Interviewer: The binder covers a patch of helix and loop on an RRM domain-containing protein from Pentapetalae.

The target sequence is: MFSSSAERKKRAEEAQQSVPANGKPAESNGGPTSFRQGNQSAQETIPPNNILFIQNLPHEATSMMLQVLFQQYPGFREVRMIEAKPGIAFVEFEDDVQSSMAMQALQGFKITPQNPMAITYAKK

The starting minibinder is: NEEYEELLRAAREEGAEKAYRTVKAAEEHELFSSQFVIMILRLLRRYIRRARSRRLRRLLRRFMRRLIRRYARYLGGAGEEFEEFLEEEEAQ

Backbone model:
């Protein structure tokens, strides 16, 4: 009983090891390695925040244009722009779940053809 | 100038200032992407459907049609649903 159970476990491991881990046969082992490739590198830079930081805006962008765009999403509170710093804005939501939904929906959105928005979480 | 003041007054009478802001945002720039213009047209369609007064509806239809004409080359087939909407609204 005890030794035959250990022998079956060894044979299963040898069958798995006959598929070499070199190269990328990820389809035969789709579990732990695939979840690490995915999404962590983009989100580990700045943690979720109820305030979004918007970059790559056209210099002609106004707070009104951004209000119209972001007010469609639940929890929108306000847009803040700094006159001395064209091309950026801050957008506040009620919480970080709502801000994250808006960020996903509007990532790369073009107000003008040459200015895809770059949206990240504001620091702190 | 007087067009925007008339729109603002009509919008304020029923608490629809978002419609005024949407028109103003769309008219502040001449080189928007088709993506932005389509978003504005969808908003204007929604505001027209919800407007209570015929005056506000007529003003919003006017601005929506002006936007469609300005971007006709860039909208292509995407603009057809908005033209059809306006035709239905004006038939009423």
């Amino acid at each position: 009983m005890f030794s035959s159970s250990a022998e079956r476990k060894k044979r299963a491991e040898e069958a798995q090891q006959s598929v070499p881990a070199n190269g990328k046969p990820a389809e035969s082992n789709g579990g732990p390695t695939s979840f690490r490739q995915g999404n962590q590198s983009a989100q580990e830079t700045i943690p979720p925040n109820n305030i979004l930081f918007i970059q790559n805006l056209p210099h002609e962008a106004t707070s009104m244009m951004l209000q119209v765009l972001f007010q469609q999403y639940p929890g929108f509170r306000e847009v803040r722009m700094i006159e001395a710093k064209p091309g950026i804005a801050f957008v506040e939501f009620e919480d970080d779940v709502q801000s994250s939904m808006a960020m996903q929906a509007l990532q790369g959105f073009k107000i003008t053809p040459q200015n895809p928005m770059a949206i990240t979480y504001a620091k702190k | 100038n007087e067009e925007y003041e008339e729109l603002l007054r009509a919008a304020r009478e029923e608490g629809a200032e978002k419609a005024y802001r949407t028109v103003k945002a769309a008219e502040e720039h001449e080189l928007f992407s088709s993506q932005f213009v389509i978003m504005i047209l969808r908003l204007l369609r929604r505001y027209i459907r919800r407007a209570r007064s015929r005056r506000l509806r007529r003003l919003l239809r006017r601005f929506m049609r002006r936007l469609i004409r300005r971007y006709a080359r860039y909208l292509g087939g995407a603009g057809e649903e908005f033209e059809e909407f306006l035709e239905e609204e004006e038939a009423q």

What is that surface like?

Designer: The target's helices offer greasy Met64, Met65, Val68 and Leu69 beside polar Gln67 and Gln71. Its loops add Glu60, Thr62, Gln72 and the stretch from Phe109 to Pro113. The binder meets them with its second and third helices and the loop between. Every structure and outcome here is a computed prediction, with nothing measured in a laboratory.

Interviewer: The first round gives the binder glutamine in place of Arg21 and phenylalanine in place of Met39. What happens?

Designer: It ranks better and becomes the baseline. Gln21, on the second helix, keeps arginine's contact with target Met64 and adds a hydrogen bond to Gln67. On the third helix, Phe39 retains target Leu69 and Gln72 while reaching Val68 and Phe109. A broad ring plausibly suits that greasy patch, though either substitution could explain the gain.

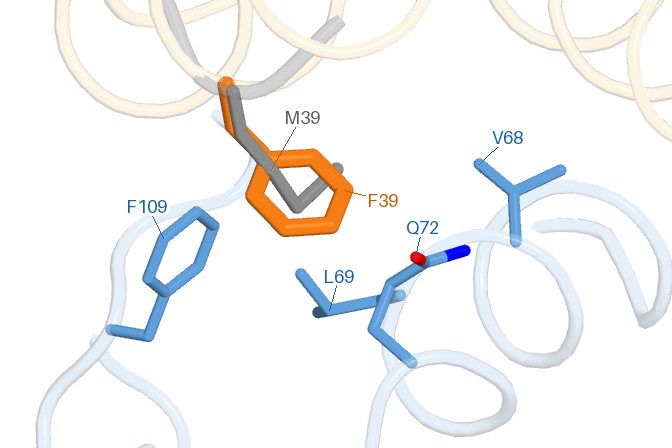
Phenylalanine in place of Met39 beside target Val68, Leu69, Gln72 and Phe109, with the old side chain gray, the new orange and target residues blue. The close-ups each come from a single predicted structure, whose polar contacts are dashed; the text goes by what most predictions agree on, which may be fewer bonds.

Interviewer: What about glutamine in place of His29 and tyrosine in place of Phe32, in the connecting loop?

Designer: That ranks worse. Gln29 gains hydrogen bonds to target Thr62 and the Glu60 backbone, but Tyr32 leaves target Met65 and Ile111 for Thr112. Binder Ala25 also loses Met65, so weaker nonpolar packing may outweigh the new bonds.

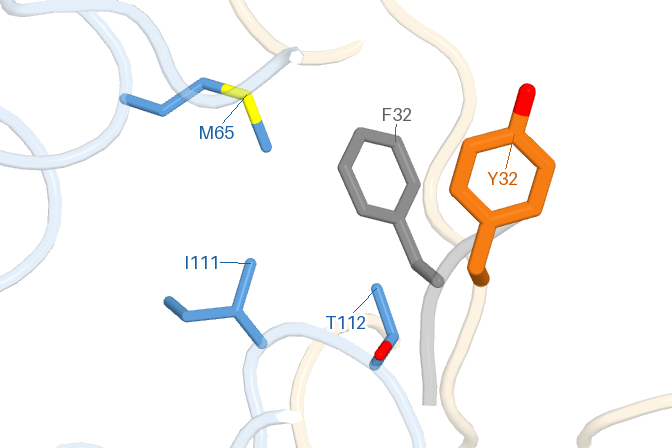
Tyrosine in place of Phe32, with target Met65, Ile111 and Thr112.

Interviewer: And arginine in place of Glu30, with tryptophan in place of Gln35?

Designer: These are predicted to be very harmful. Loop residue 30 goes from no steady contact to grazing target Met65. On the third helix, Gln35 lies against target Phe109 and hydrogen-bonds to the Lys110 backbone; tryptophan only brushes them, and the binder shifts. Losing that bond probably matters.

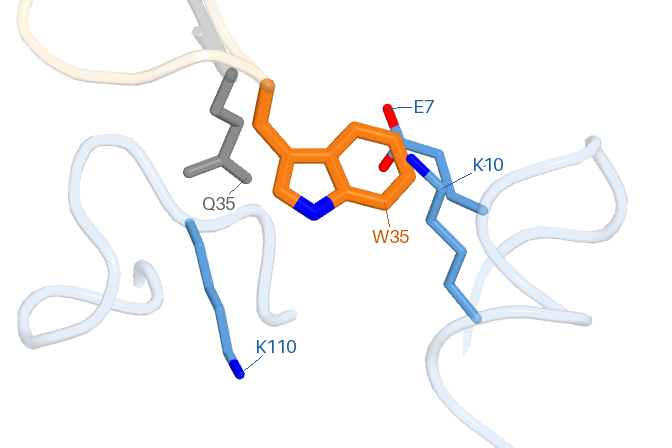
Tryptophan in place of Gln35, the old binder overlaid on the new pose, with target Glu7, Lys10 and Lys110.

Interviewer: Valine in place of Ser33 and lysine in place of Arg46?

Designer: The design ranks far worse, with no reliable placement on the target. In the baseline, the loop's Ser33 nestles against target Lys110, Thr112 and Pro113 and hydrogen-bonds to the backbone at Lys110 and Ile111. Arg46, on the third helix, bonds to target Gln72. Valine lacks serine's hydroxyl, a possible cause.

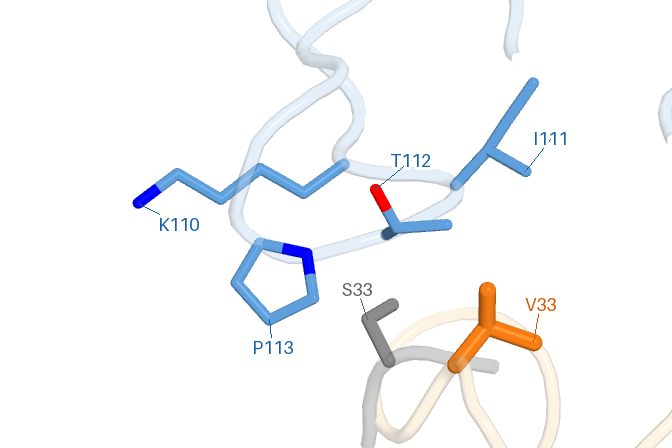
Valine in place of Ser33, with target Lys110, Ile111, Thr112 and Pro113.

Interviewer: Suppose valine in place of Ser33 comes with serine in place of Glu28 and arginine in place of Phe36?

Designer: Again far worse, and the binder's position is uncertain. Besides Ser33's contacts, this risks the hydrogen bond from Glu28, on the second helix, to target Thr62. It also puts a charge where Phe36, on the third, meets nonpolar target Phe109 and Ile111.

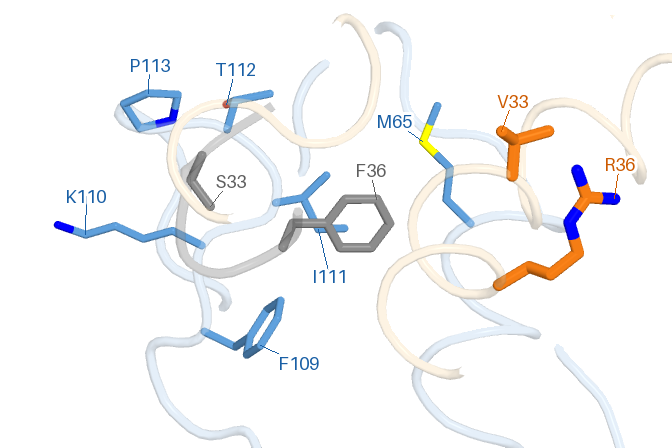
Arginine in place of Phe36 and valine in place of Ser33, overlaid on the earlier pose, with target Met65 and Phe109 through Pro113.

Interviewer: How about leucine in place of Ala25, tyrosine in place of Phe32 and arginine in place of Gly79?

Designer: They are predicted to be harmless, ranking about level, so the baseline stays. Leu25, on the second helix, covers target Met64, Met65 and Val68 as alanine does. Tyr32 moves to target Glu60 and Thr112, while binder Phe36 picks up Met65 and Glu28 loses Thr62. Position 79, on the fifth helix, makes no steady contact either way.

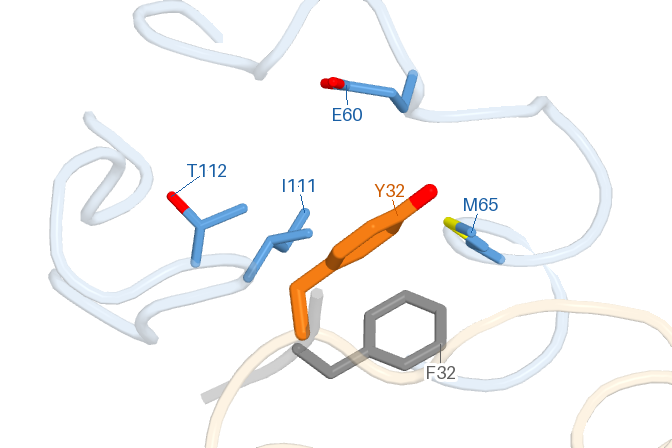
Tyrosine in place of Phe32, with target Glu60, Met65, Ile111 and Thr112.

Interviewer: Asparagine in place of Gln21 and histidine in place of Leu43?

Designer: That pair ranks much worse. The shorter Asn21 still touches target Met64 but bonds to Gln71 instead of Gln67. On the third helix, His43 scarcely reaches target Gln72, against which leucine rests. Both reach and shape may count.

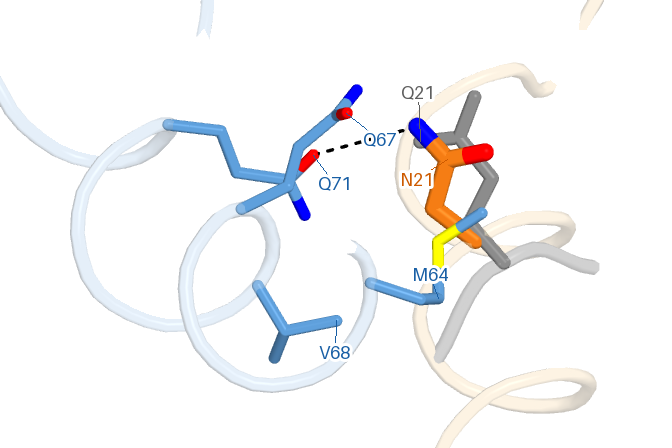
Asparagine in place of Gln21, the old binder overlaid on the new pose, with target Met64, Gln67, Val68 and Gln71.

Interviewer: What comes of lysine in place of Ala25 and leucine in place of Phe32?

Designer: They are predicted to be severely harmful, leaving no trustworthy pose. Lysine would bring charge to the target's greasy Met64, Met65 and Val68, and leucine removes the ring lying on target Met65 and Ile111. Either could be responsible.

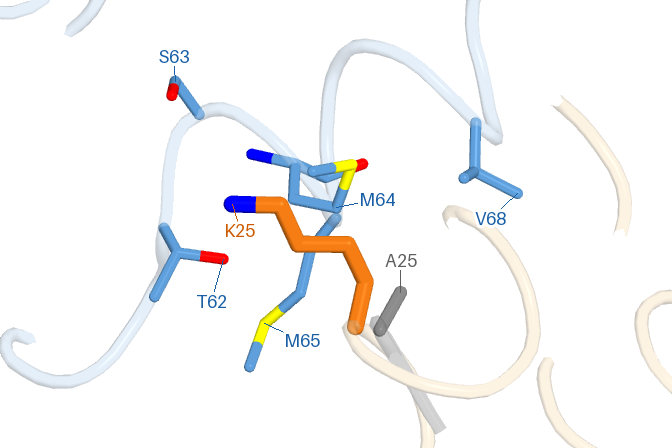
Lysine in place of Ala25, overlaid on the earlier pose, with target Thr62, Met64, Met65 and Val68.

Interviewer: And serine in place of Ala25, with glycine in place of Gln35?

Designer: Far worse is how that ranks. Polar Ser25 keeps target Met65 but loses Met64 and Val68. Gly35 has no side chain to bond with the target's Lys110 backbone, and glycine can also loosen a helix.

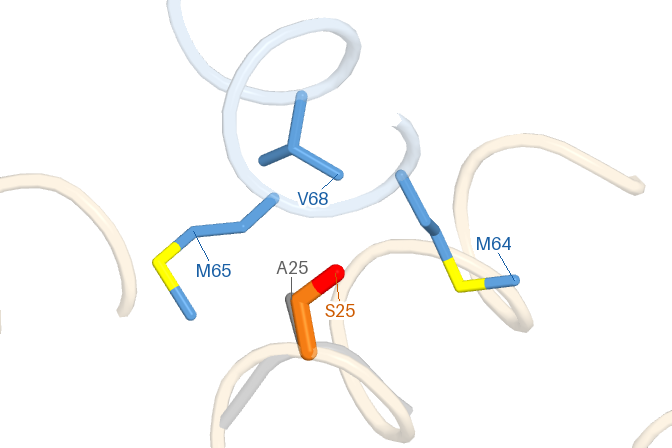
Serine in place of Ala25, the old binder overlaid on the new pose, with target Met64, Met65 and Val68.

Interviewer: Tyrosine in place of Gln21 and leucine in place of Gln35?

Designer: This round ranks much worse. Tyr21 loses the bond to target Gln67, and Leu35 touches target Lys110 without bonding to it. The binder shifts, and its Ser33 loses its own Lys110 bond. The glutamines' amides may help hold the alignment.

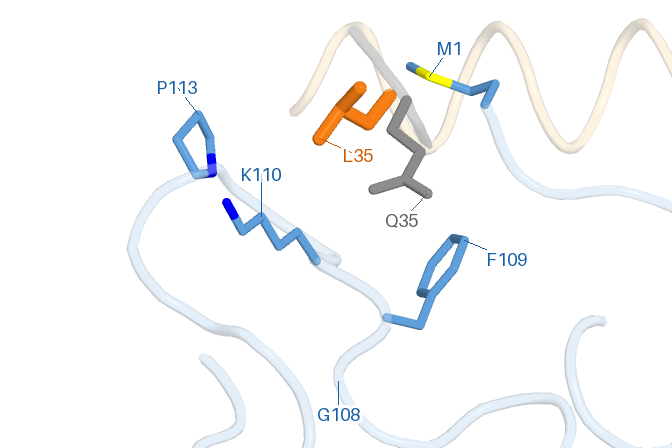
Leucine in place of Gln35, with target Phe109, Lys110 and Pro113.

Interviewer: On the third helix, tyrosine in place of Leu43 and tryptophan in place of Tyr47?

Designer: The substitutions are predicted to be strongly harmful. Tyr43 trades contact with target Gln72 for a hydrogen bond to Gln71, and position 47 loses its faint touch on Gln72. Binder Ala25 and Glu28 lose target Met65 and Thr62, respectively, so the bulk may disturb the wider fit.

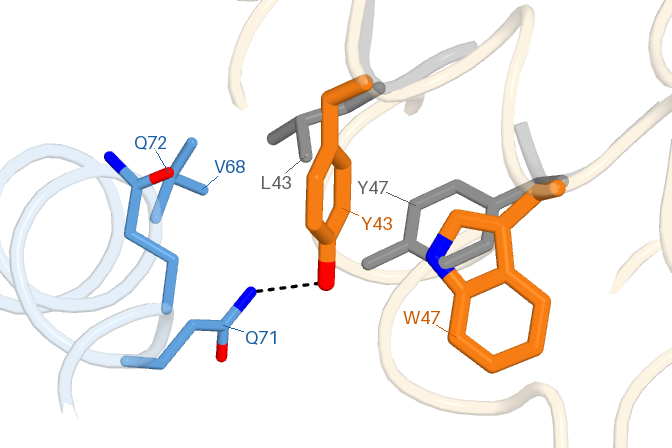
Tyrosine in place of Leu43 and tryptophan in place of Tyr47, with target Val68, Gln71 and Gln72.

Interviewer: Glutamine in place of Glu28 and histidine in place of Phe36?

Designer: It ranks worse. Gln28 lets go of target Thr62. His36 keeps target Phe109 and Ile111 and adds Met65, but the pose moves and binder Phe39 loses target Val68. A more polar ring may suit this site less well.

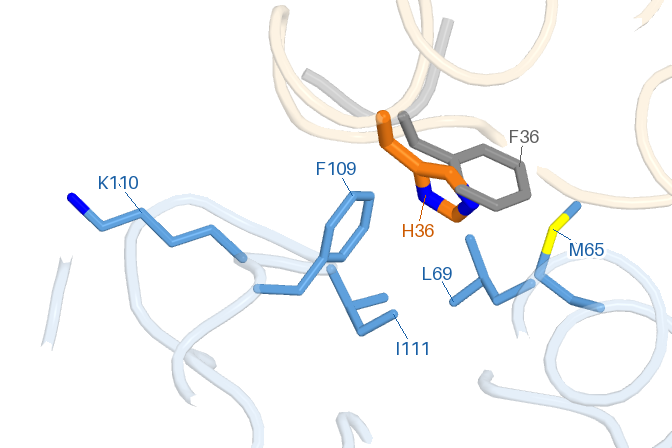
Histidine in place of Phe36, the old binder overlaid on the new pose, with target Met65, Leu69, Phe109 and Ile111.

Interviewer: What of histidine in place of Gln21 and leucine in place of Ser33?

Designer: The pair ranks far worse, with no dependable arrangement of the chains. The hydrogen bonds to target Gln67 and the Lys110 backbone are both at stake. Like valine, leucine at 33 adds bulk and removes the hydroxyl.

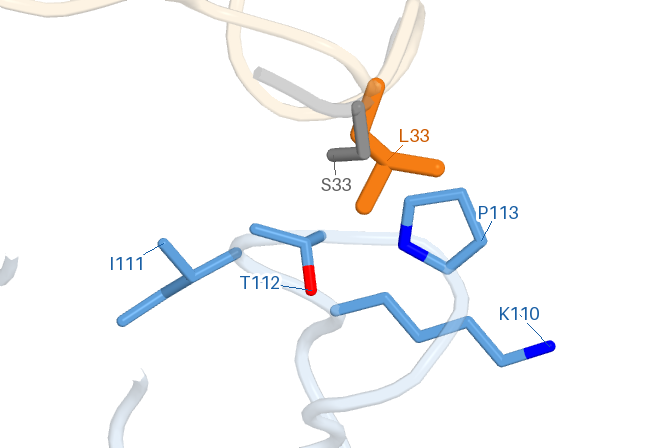
Leucine in place of Ser33, with target Lys110, Ile111, Thr112 and Pro113.

Interviewer: Asparagine in place of Ala25, leucine in place of Glu28 and phenylalanine in place of Leu43?

Designer: Together they are predicted to be very harmful, and no convincing complex emerges. Asparagine is polar for the target's Met64, Met65 and Val68, leucine cannot replace the bond to Thr62, and phenylalanine might crowd Gln72. Their shares cannot be separated.

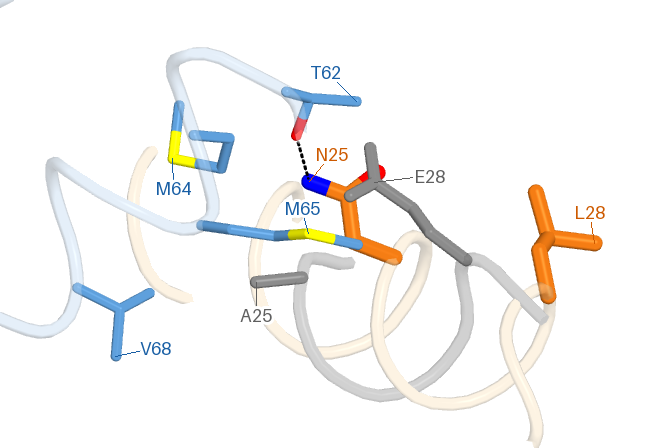
Asparagine in place of Ala25 and leucine in place of Glu28, with target Thr62, Met64, Met65 and Val68.

Interviewer: Methionine in place of Leu31 and glutamine in place of Arg46?

Designer: The ranking is essentially unchanged, and the baseline stands. Either residue at loop position 31 just skims target Thr112 and Pro113. Gln46 drops the bond to target Gln72, suggesting that bond is dispensable.

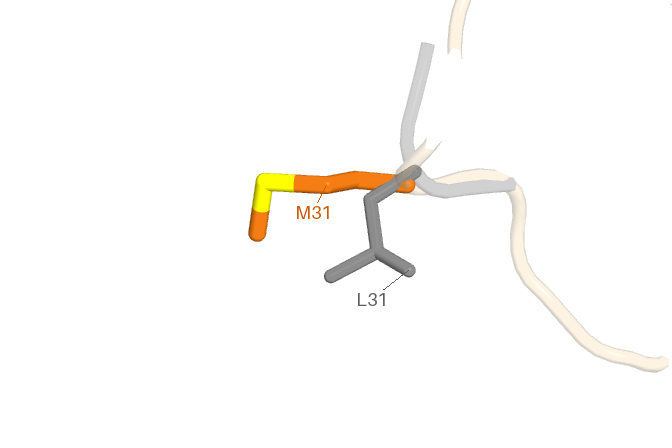
Methionine in place of Leu31, with no target residue near enough to draw.

Interviewer: Aspartate in place of Glu28, arginine in place of Gln35 and asparagine in place of Arg46?

Designer: That ranks far worse. The shorter Asp28 loses target Thr62, Arg35 keeps target Phe109 without the Lys110 backbone bond, and Asn46 leaves target Gln72. Since other rounds tolerate losing the Thr62 and Gln72 bonds, suspicion falls on position 35.

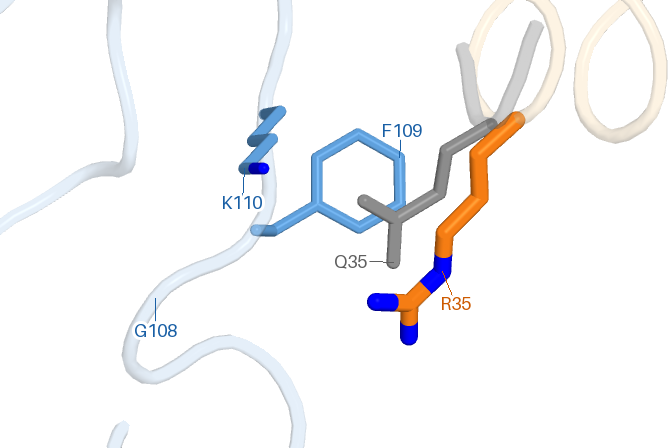
Arginine in place of Gln35, with target Gly108, Phe109 and Lys110.

Interviewer: And leucine in place of Ala25, glutamine in place of His29 and tyrosine in place of Phe32?

Designer: This combination is predicted to be helpful and becomes the baseline. Leu25 covers target Met64, Met65 and Val68, Gln29 takes over the Thr62 hydrogen bond from binder Glu28, and Tyr32 rests on target Glu60 and Thr112. Binder Phe36 gains Met65, and Lys18 bonds to the target's Gln71 backbone. The same loop pair ranks worse with Ala25, so leucine makes the difference in this setting, perhaps by holding Met65 when the ring at 32 moves away.

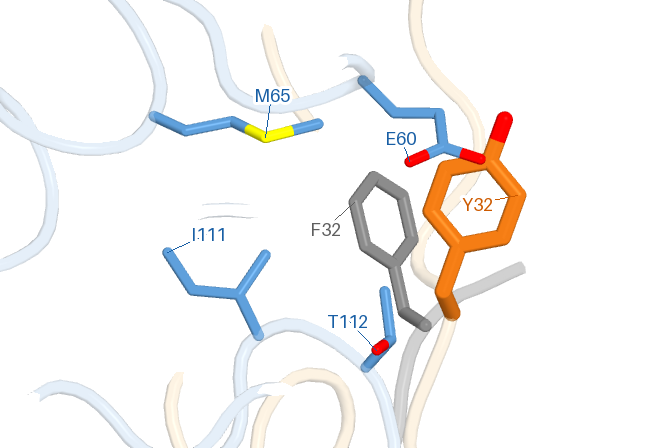
Tyrosine in place of Phe32, with target Glu60, Met65, Ile111 and Thr112.

Interviewer: From there, isoleucine in place of Leu25, proline in place of Tyr32 and methionine in place of Arg46?

Designer: The variant ranks much worse. Ile25 loses target Met65, Pro32 touches it but abandons Glu60 and Thr112, and Met46 leaves Gln72. Binder Ser33 comes away from target Thr112 and Pro113, so proline may be distorting the loop.

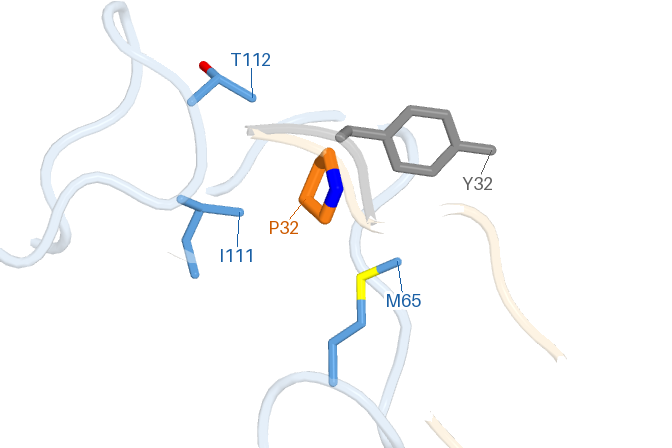
Proline in place of Tyr32, the old binder overlaid on the new pose, with target Met65, Ile111 and Thr112.

Interviewer: Lysine in place of Gln21, glutamate in place of Gln29 and tyrosine in place of Ser33?

Designer: They are predicted to be highly harmful. The hydrogen bonds to target Gln67, Thr62 and the Lys110 backbone all disappear. Tyr33 lies against target Ile111 and Thr112, but seems too large to sit as serine does.

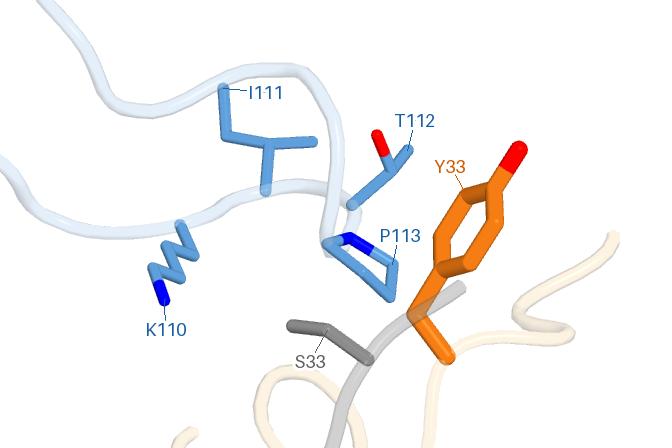
Tyrosine in place of Ser33, with target Lys110, Ile111, Thr112 and Pro113.

Interviewer: Which design comes out best overall?

Designer: The one carrying Gln21, Leu25, Gln29, Tyr32 and Phe39. It ranks far better than the start, with a confidently predicted interface.

Its sequence is: NEEYEELLRAAREEGAEKAYQTVKLAEEQELYSSQFVIFILRLLRRYIRRARSRRLRRLLRRFMRRLIRRYARYLGGAGEEFEEFLEEEEAQ

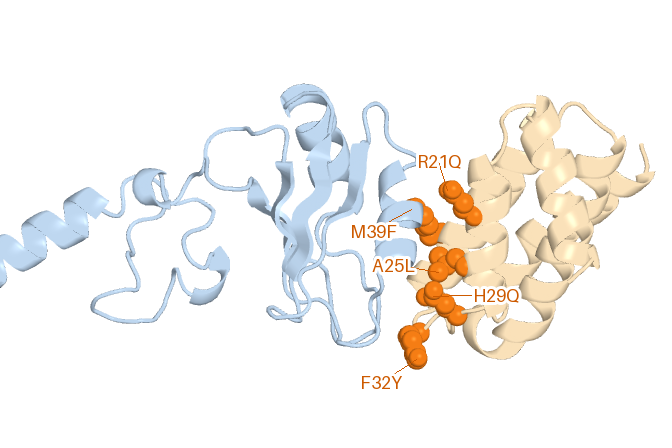
The whole final complex, with the target pale blue, the binder pale orange and the side chains that differ from the start as orange spheres.

Interviewer: So what does this target want from a binder?

Designer: The predictions favor a nonpolar center. Binder Leu25 covers target Met64, Met65 and Val68, while phenylalanines at 36 and 39 share target Leu69 and Phe109. They also favor an aromatic ring at 32 and leucine at 43, against target Gln72.

Around that center they favor well-placed hydrogen bonds: binder Gln21 to target Gln67, Gln29 to Thr62, and both Ser33 and Gln35 to the Lys110 backbone. Every variant replacing Ser33 or Gln35 ranks far worse, whereas binder positions 31 and 46 look more forgiving.

They disfavor polar or charged side chains at 25 and 36, proline at 32, greater bulk at 33, rings at 43 and trading away Gln21. Because the substitutions come in groups, these preferences are inferences, and Gln29 with Tyr32 is favored only alongside Leu25.